# Side-chain replacements in a minibinder for DNA polymerase III chi

The target is the chi subunit of DNA polymerase III from Pacificimonas, part of the bacterial replication machinery.

Target sequence: MDVGFYHCTRSSPETVVPQLAEKAMAANYRLLVRVAGPEEAGRLDELLWNYRADSFLPHGVAGVGDEDARQPLLISTDFSPVNDATLAISMSQGLPFGEAKFDRVLLLFDGSDEEETRRARGHWRAVAEREDVSRTYWQQMERGWSKSA

The site includes an aromatic patch around Trp49, Phe56 and Pro58, a helix carrying Lys23, and strands bearing Arg104 and Trp138. The binder is a helical protein of 92 residues.

Starting binder: GALDLEELLASDDIVGEIDQLARGLAFLEAQSLPLDEERREKVAKKFEVFAEKTEGDFKEIAEAAAEAFRRDTSDEEEIERLIEAAREVISR

All structures and outcomes here come from computation, not experiment. Each variant is built on and compared with the template, the best design so far.

## Glu6Leu/Leu9Ile/Arg23Tyr/Lys42Tyr

This variant is expected to bind more weakly than the template. Binder positions 6 and 42 give up salt bridges to target Arg104 and Glu46, and Ile9 no longer reaches target Leu106. Binder Tyr23 leaves target Phe56 and Pro58 for the helix around Met25. The tyrosines form new backbone hydrogen bonds, apparently too little compensation.

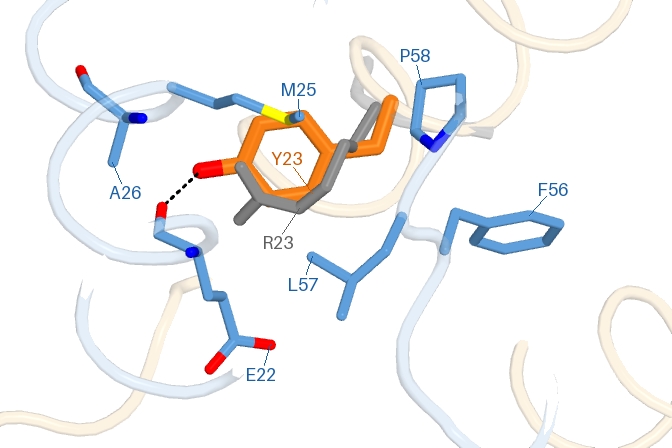
Arg23Tyr near target Met25, Phe56 and Pro58, with the old side chain gray, the new one orange and target residues blue. In every panel, a dashed line is a polar contact in that particular model; the text goes by what most predictions agree on, which may be fewer bonds.

## Glu6Gln/Val15Leu

This pair ranks above the template for predicted binding. In the first helix, binder Gln6 trades the salt bridge with target Arg104 for contact and a backbone hydrogen bond with Trp145, while Leu15 leaves the interface. The binder resettles, bringing its Ala26 and Ala30 against target Pro58 and its Phe27 against Leu57. That fit may explain the gain, though neither replacement is isolated. Both enter the template.

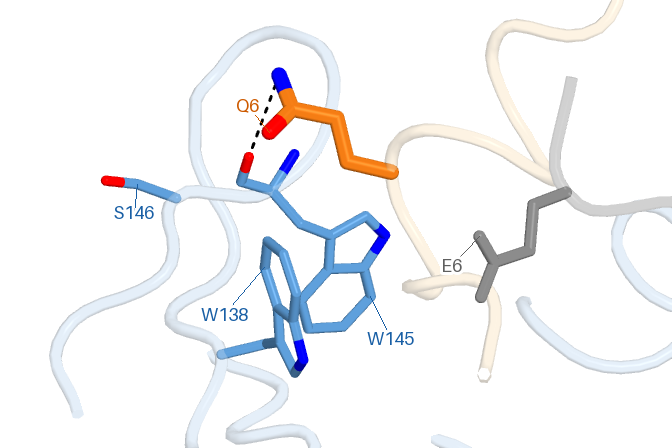
Glu6Gln near target Trp138 and Trp145, with the old binder laid onto the new pose.

## Gln31Asn

Gln31Asn is a large setback for predicted binding. The binder's loop residue Gln31 now rests against target Trp49, and asparagine, one carbon shorter, makes no lasting contact. The binder also moves, and its Arg23 leaves target Pro58. Reach seems to matter here, since the amide group is unchanged.

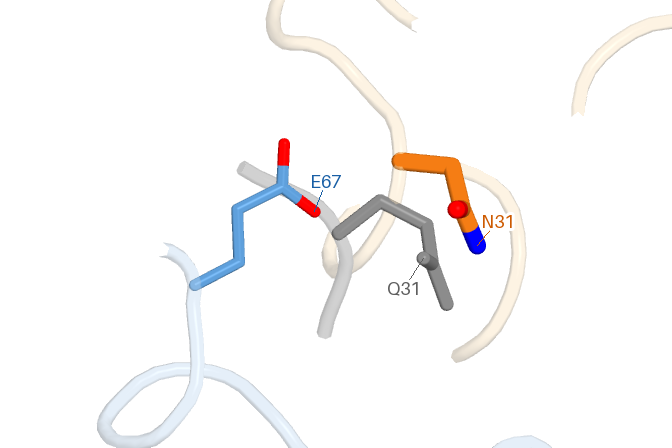
Gln31Asn near target Glu67, with the old binder laid onto the new pose.

## Gly24Ala

For Gly24Ala, the computed verdict is favorable. Glycine in the binder's second helix only grazes target Phe56, whereas alanine's methyl group sits against the ring. It probably fills a small hydrophobic gap, and alanine also suits a helix better. Ala24 is carried forward.

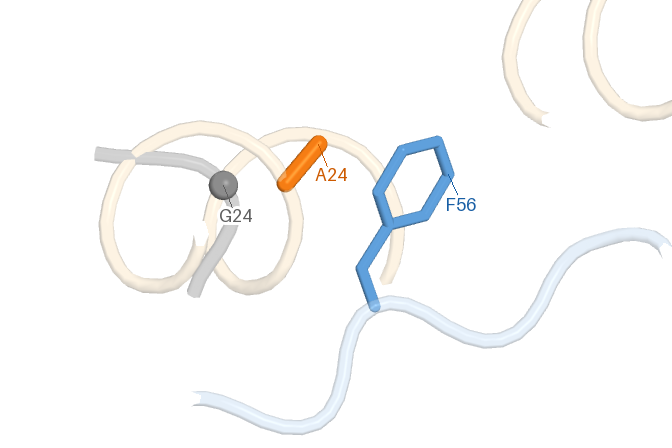
Gly24Ala beside target Phe56.

## Leu8Arg/Arg23Asn

The predicted effect of this pair is detrimental. Binder Leu8 lies against target Lys23 and makes a backbone hydrogen bond to it, while Arg8 only skims it. Binder Asn23 largely loses arginine's contact with target Phe56 and Pro58. Either loss could be responsible.

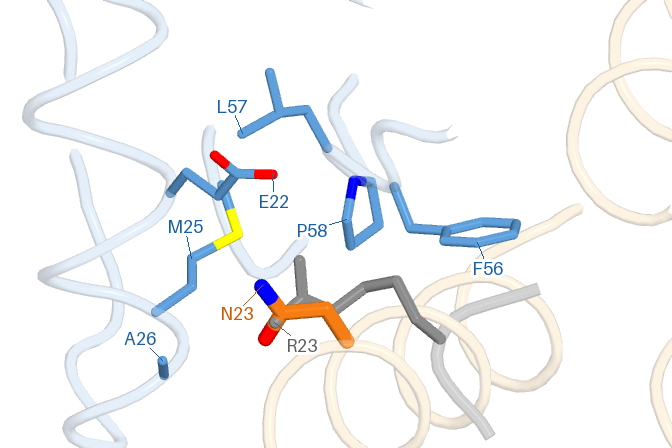
Arg23Asn near target Phe56 and Pro58.

## Arg23Asn

Alone, Arg23Asn is also predicted to bind worse than the template. Arginine's long chain can lie across target Phe56 and Pro58, which short, polar asparagine scarcely reaches. Binder Ala26 and Ala30 also leave Pro58, suggesting that Arg23 helps seat the second helix.

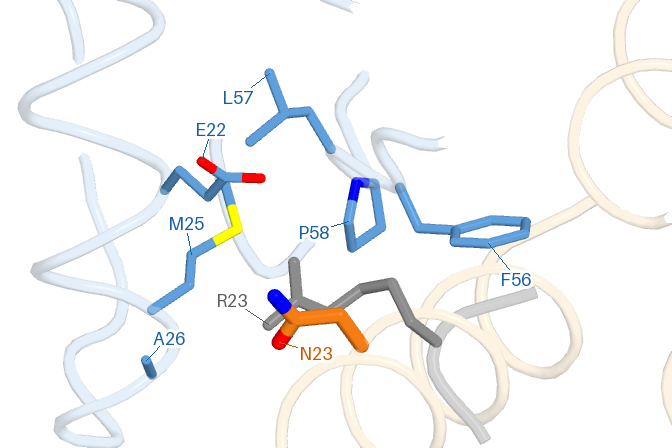
The lone Arg23Asn replacement near target Phe56 and Pro58.

## Pro34Ile

The Pro34Ile variant is expected to bind much more weakly. Neither residue at this binder loop position keeps contact with the target, yet binder Arg23, Ala26 and Ala30 all lose target Pro58. Proline's rigidity may hold the loop so that the preceding helix docks well.

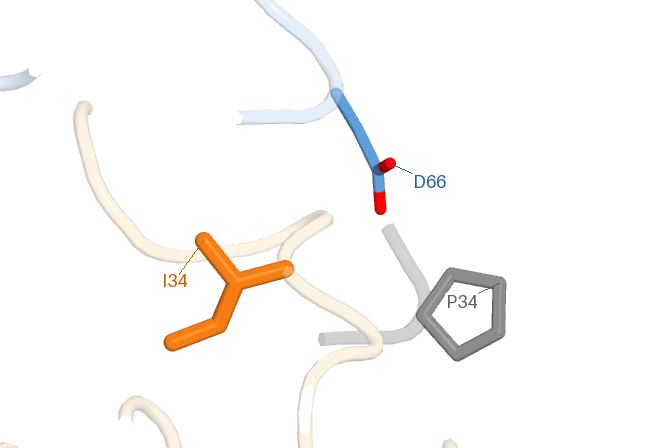
Pro34Ile near target Asp66, with the old binder laid onto the new pose.

## Leu8Arg/Pro34Ile

This combination ranks below the template for predicted binding. Binder Arg8 only brushes target Lys23 and Ala27, and the same contacts with Pro58 disappear. The drop is smaller than with Pro34Ile alone, so arginine may soften it.

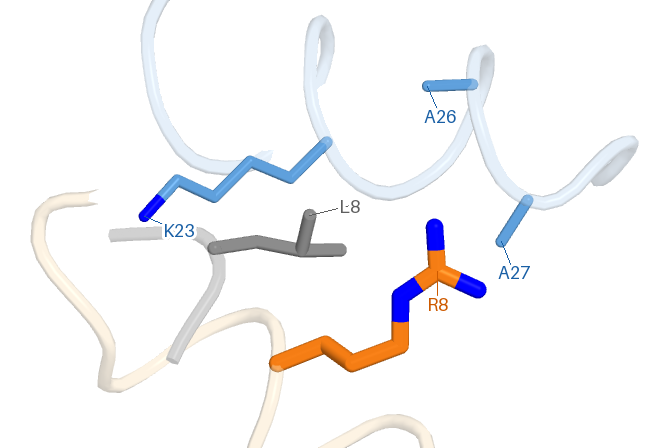
Leu8Arg near target Lys23, Ala26 and Ala27.

## Ala2Gly

Ala2Gly is a setback for modelled binding. Neither residue engages the target from this position near the binder's N-terminus, and the contacts do not explain the decline.

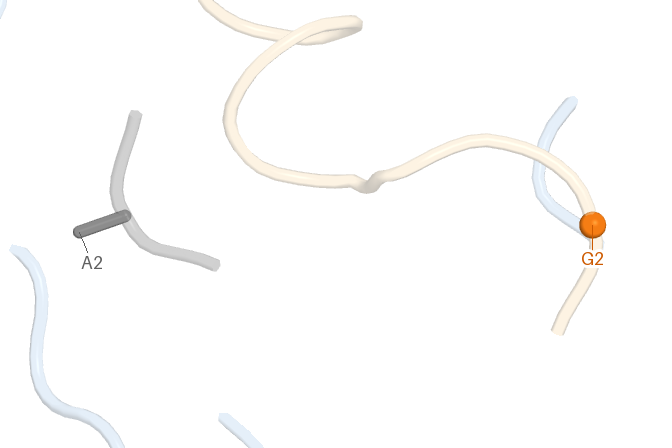
Ala2Gly, with the old binder laid onto the new pose and no target residue close enough to draw.

## Gln31Glu/Ser32Thr/Lys42Leu/Phe50Met

The computed verdict on this set is strongly unfavorable. Binder Glu31 loses target Trp49, and Leu42 keeps that ring but cannot form the salt bridge to Glu46. Binder Thr32 and Met50 gain target Arg70 and Phe56, respectively. The loss at 31 echoes Gln31Asn, though it cannot be singled out.

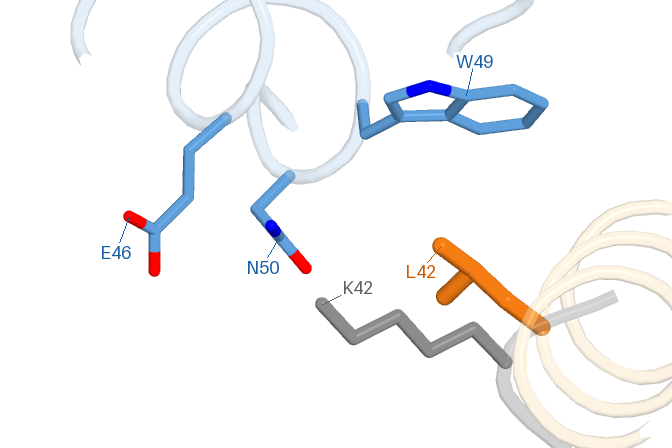
Lys42Leu near target Glu46, Trp49 and Asn50.

## Val49Ile

The predicted effect of Val49Ile is neutral. Both residues in the binder's third helix lie against target Ala53 and Asp54, so the extra carbon seems to add little. The template keeps valine.

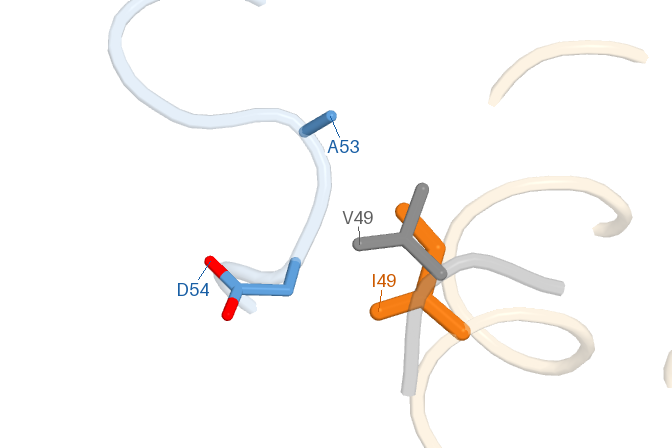
Val49Ile beside target Ala53 and Asp54.

## Ser11Tyr/Asp13Glu/Ala24Leu/Ala30Leu

Relative to the template, this variant is predicted to bind far worse. Binder Tyr11 gains a backbone hydrogen bond to target Lys23, but Glu13 loses the salt bridge to it. Binder Leu24 loses target Phe56, and Leu30 keeps Pro58 but drops the backbone hydrogen bond to Gln71. Leucine may be too bulky where the helix approaches so closely.

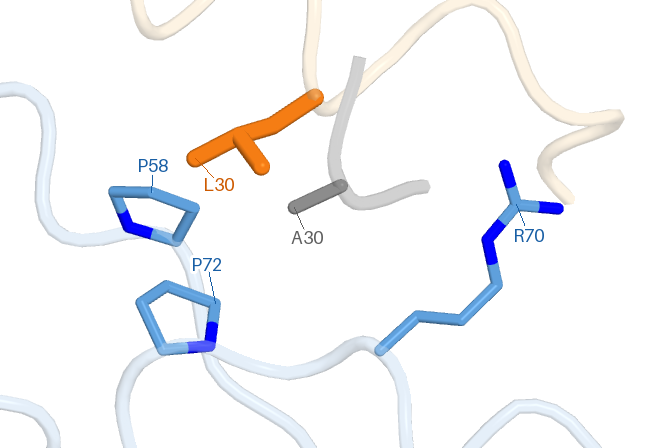
Ala30Leu near target Pro58, Arg70 and Pro72, with the old binder laid onto the new pose.

## Ala2Glu/Gln6Leu/Ala44Arg/Val49Phe

Binding is expected to be much weaker with this set. Locally, little is lost: binder Leu6 adds target Tyr6, Phe49 keeps valine's partners, Glu2 grazes target Arg104, and Arg44 stays out of contact. The binder's second helix, however, loses contacts with target Leu57 and Pro58, and no single replacement clearly accounts for that.

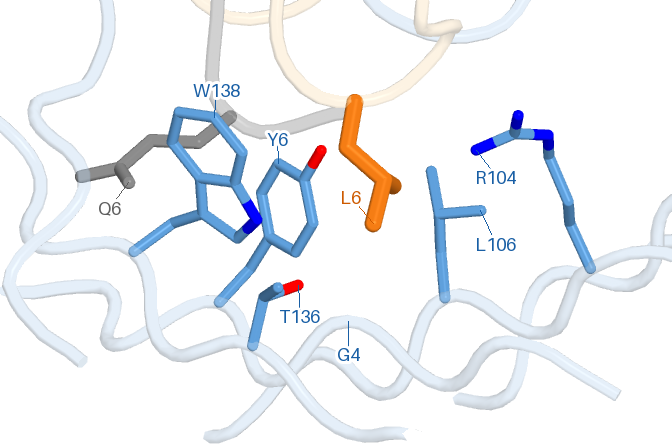
Gln6Leu near target Tyr6, Leu106 and Trp138, with the old binder laid onto the new pose.

## Gln31Val

Gln31Val ranks far below the template for predicted binding. Short, branched valine gives up target Trp49 and only skims Arg70, while binder Phe27 loses target Leu57. With asparagine and glutamate also losing the ring, the position appears to need both glutamine's length and its neutral amide.

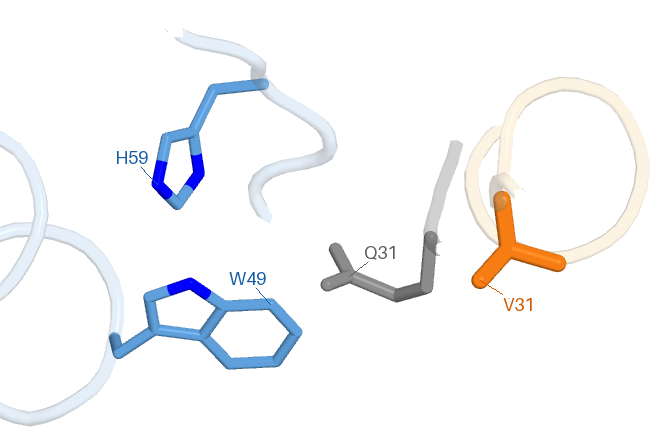
Gln31Val near target Trp49 and His59.

## Leu9Pro

Leu9Pro is a neutral change for predicted binding. Proline abandons binder Leu9's contacts with target Leu20 and Lys23, which suggests they contribute little in this template. Leucine stays.

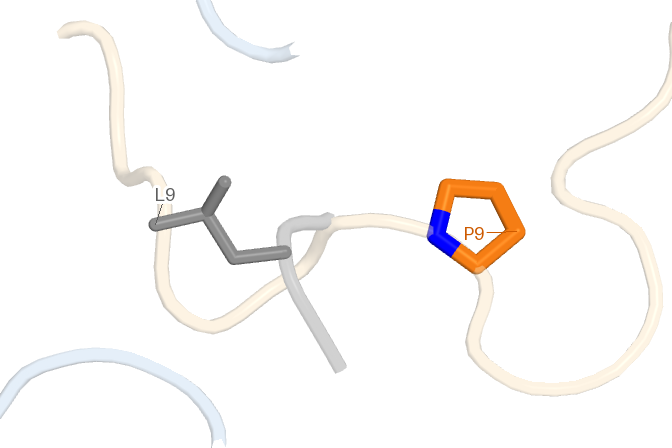
Leu9Pro, with the old binder laid onto the new pose and no target residue close enough to draw.

## Leu9Lys/Arg39Met

The computed verdict here is strongly unfavorable. Binder Lys9 leaves the interface, Met39 keeps target Trp49 but loses the salt bridge to Asp45, and the binder repositions. Since proline is tolerated at 9, the lost bridge is the likelier cause, although lysine's charge could contribute.

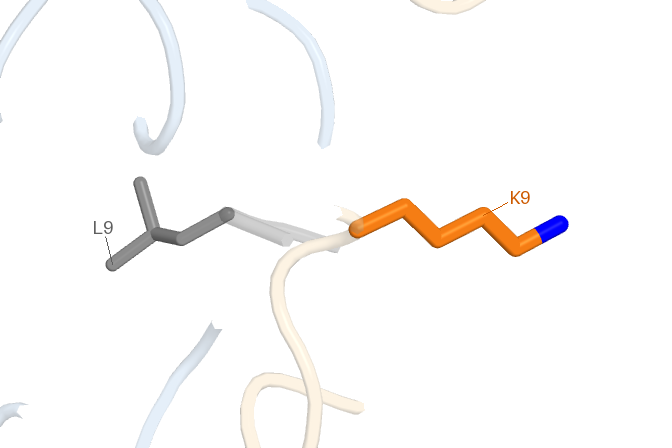
Leu9Lys, with the old binder laid onto the new pose and no target residue close enough to draw.

## Asp12Val/Ala24Ser

The predicted effect of this pair is severely detrimental. No reliable bound arrangement emerges, so new contacts cannot be read. In the template, binder Asp12 only grazes target Lys23, while Ala24 meets Phe56. A polar hydroxyl may suit that ring poorly, but this is a guess.

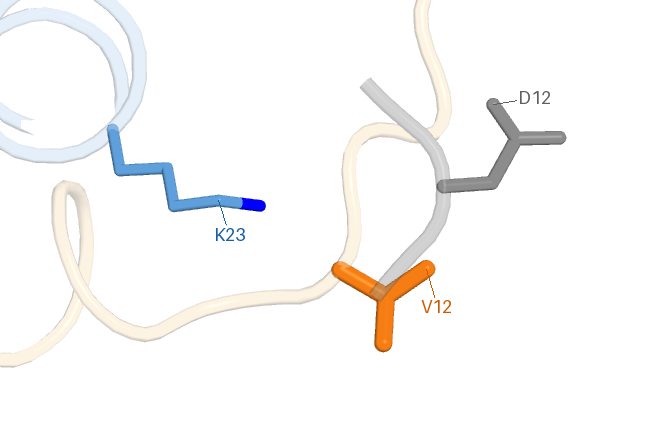
Asp12Val near target Lys23, with the variant laid onto the template's pose.

## Ala2Gly/Gln6Glu/Leu8Arg/Ile18Lys

This variant is predicted to bind better than the template. Binder Glu6, the starting residue restored, stays against target Trp138 and forms a salt bridge with Lys147. Binder Arg8 now stretches along target Lys23, Ala26 and Ala27, hydrogen bonding to that Ala26's backbone. Gly2 and Lys18 stay clear of the target.

The new polar contacts plausibly explain the gain, but no replacement is isolated. Ala2Gly is unfavorable alone and Arg8 makes little contact in earlier variants, so context seems to matter. All four are kept.

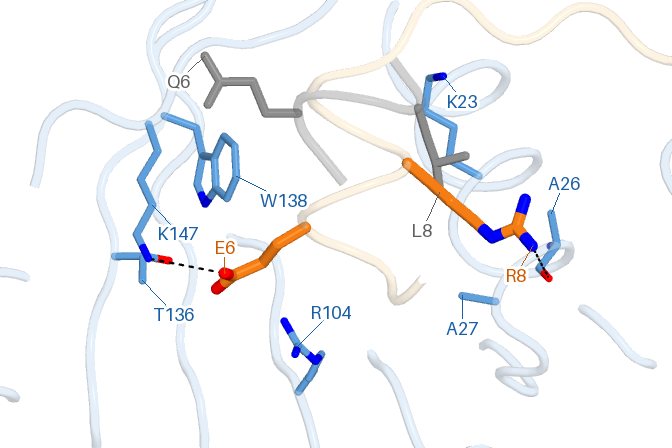
Leu8Arg and Gln6Glu near target Lys23, Ala26, Ala27, Trp138 and Lys147.

## The resulting design

That variant is the best overall, with a confidently modelled interface and far better predicted binding than the start. Its net replacements are Ala2Gly/Leu8Arg/Val15Leu/Ile18Lys/Gly24Ala.

Final binder: GGLDLEERLASDDILGEKDQLARALAFLEAQSLPLDEERREKVAKKFEVFAEKTEGDFKEIAEAAAEAFRRDTSDEEEIERLIEAAREVISR

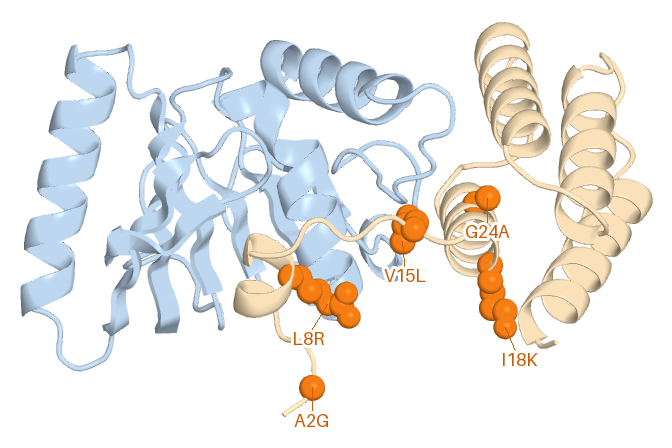
The final complex, with the target pale blue, the binder pale orange and side chains that differ from the start as orange spheres.

## What this target wants from a binder

The predictions favor a close fit over target Trp49, Phe56 and Pro58. On the binder, that means long Arg23, aromatic Phe27, alanine at 24, and glutamine at 31 to reach Trp49, with Pro34 apparently supporting the fit indirectly. Small Ala26 and Ala30 lie against Pro58, contacts that many lower-ranked variants lose.

Around this patch, the best model pairs complementary charges: binder Arg39 with target Asp45, Lys53 with Asp54, Glu6 with Lys147, and Asp12 with Arg143. Binder Arg8 follows the target's Lys23 helix. None of these is tested alone. Binder position 9 tolerates proline, and 49 tolerates isoleucine.

The predictions argue most clearly against shortening binder residues 23 or 31 and against exchanging Pro34 for isoleucine. On evidence from combined replacements only, they also discourage bulk at 24 and 30, a polar residue at 24, and removing the charge at 39.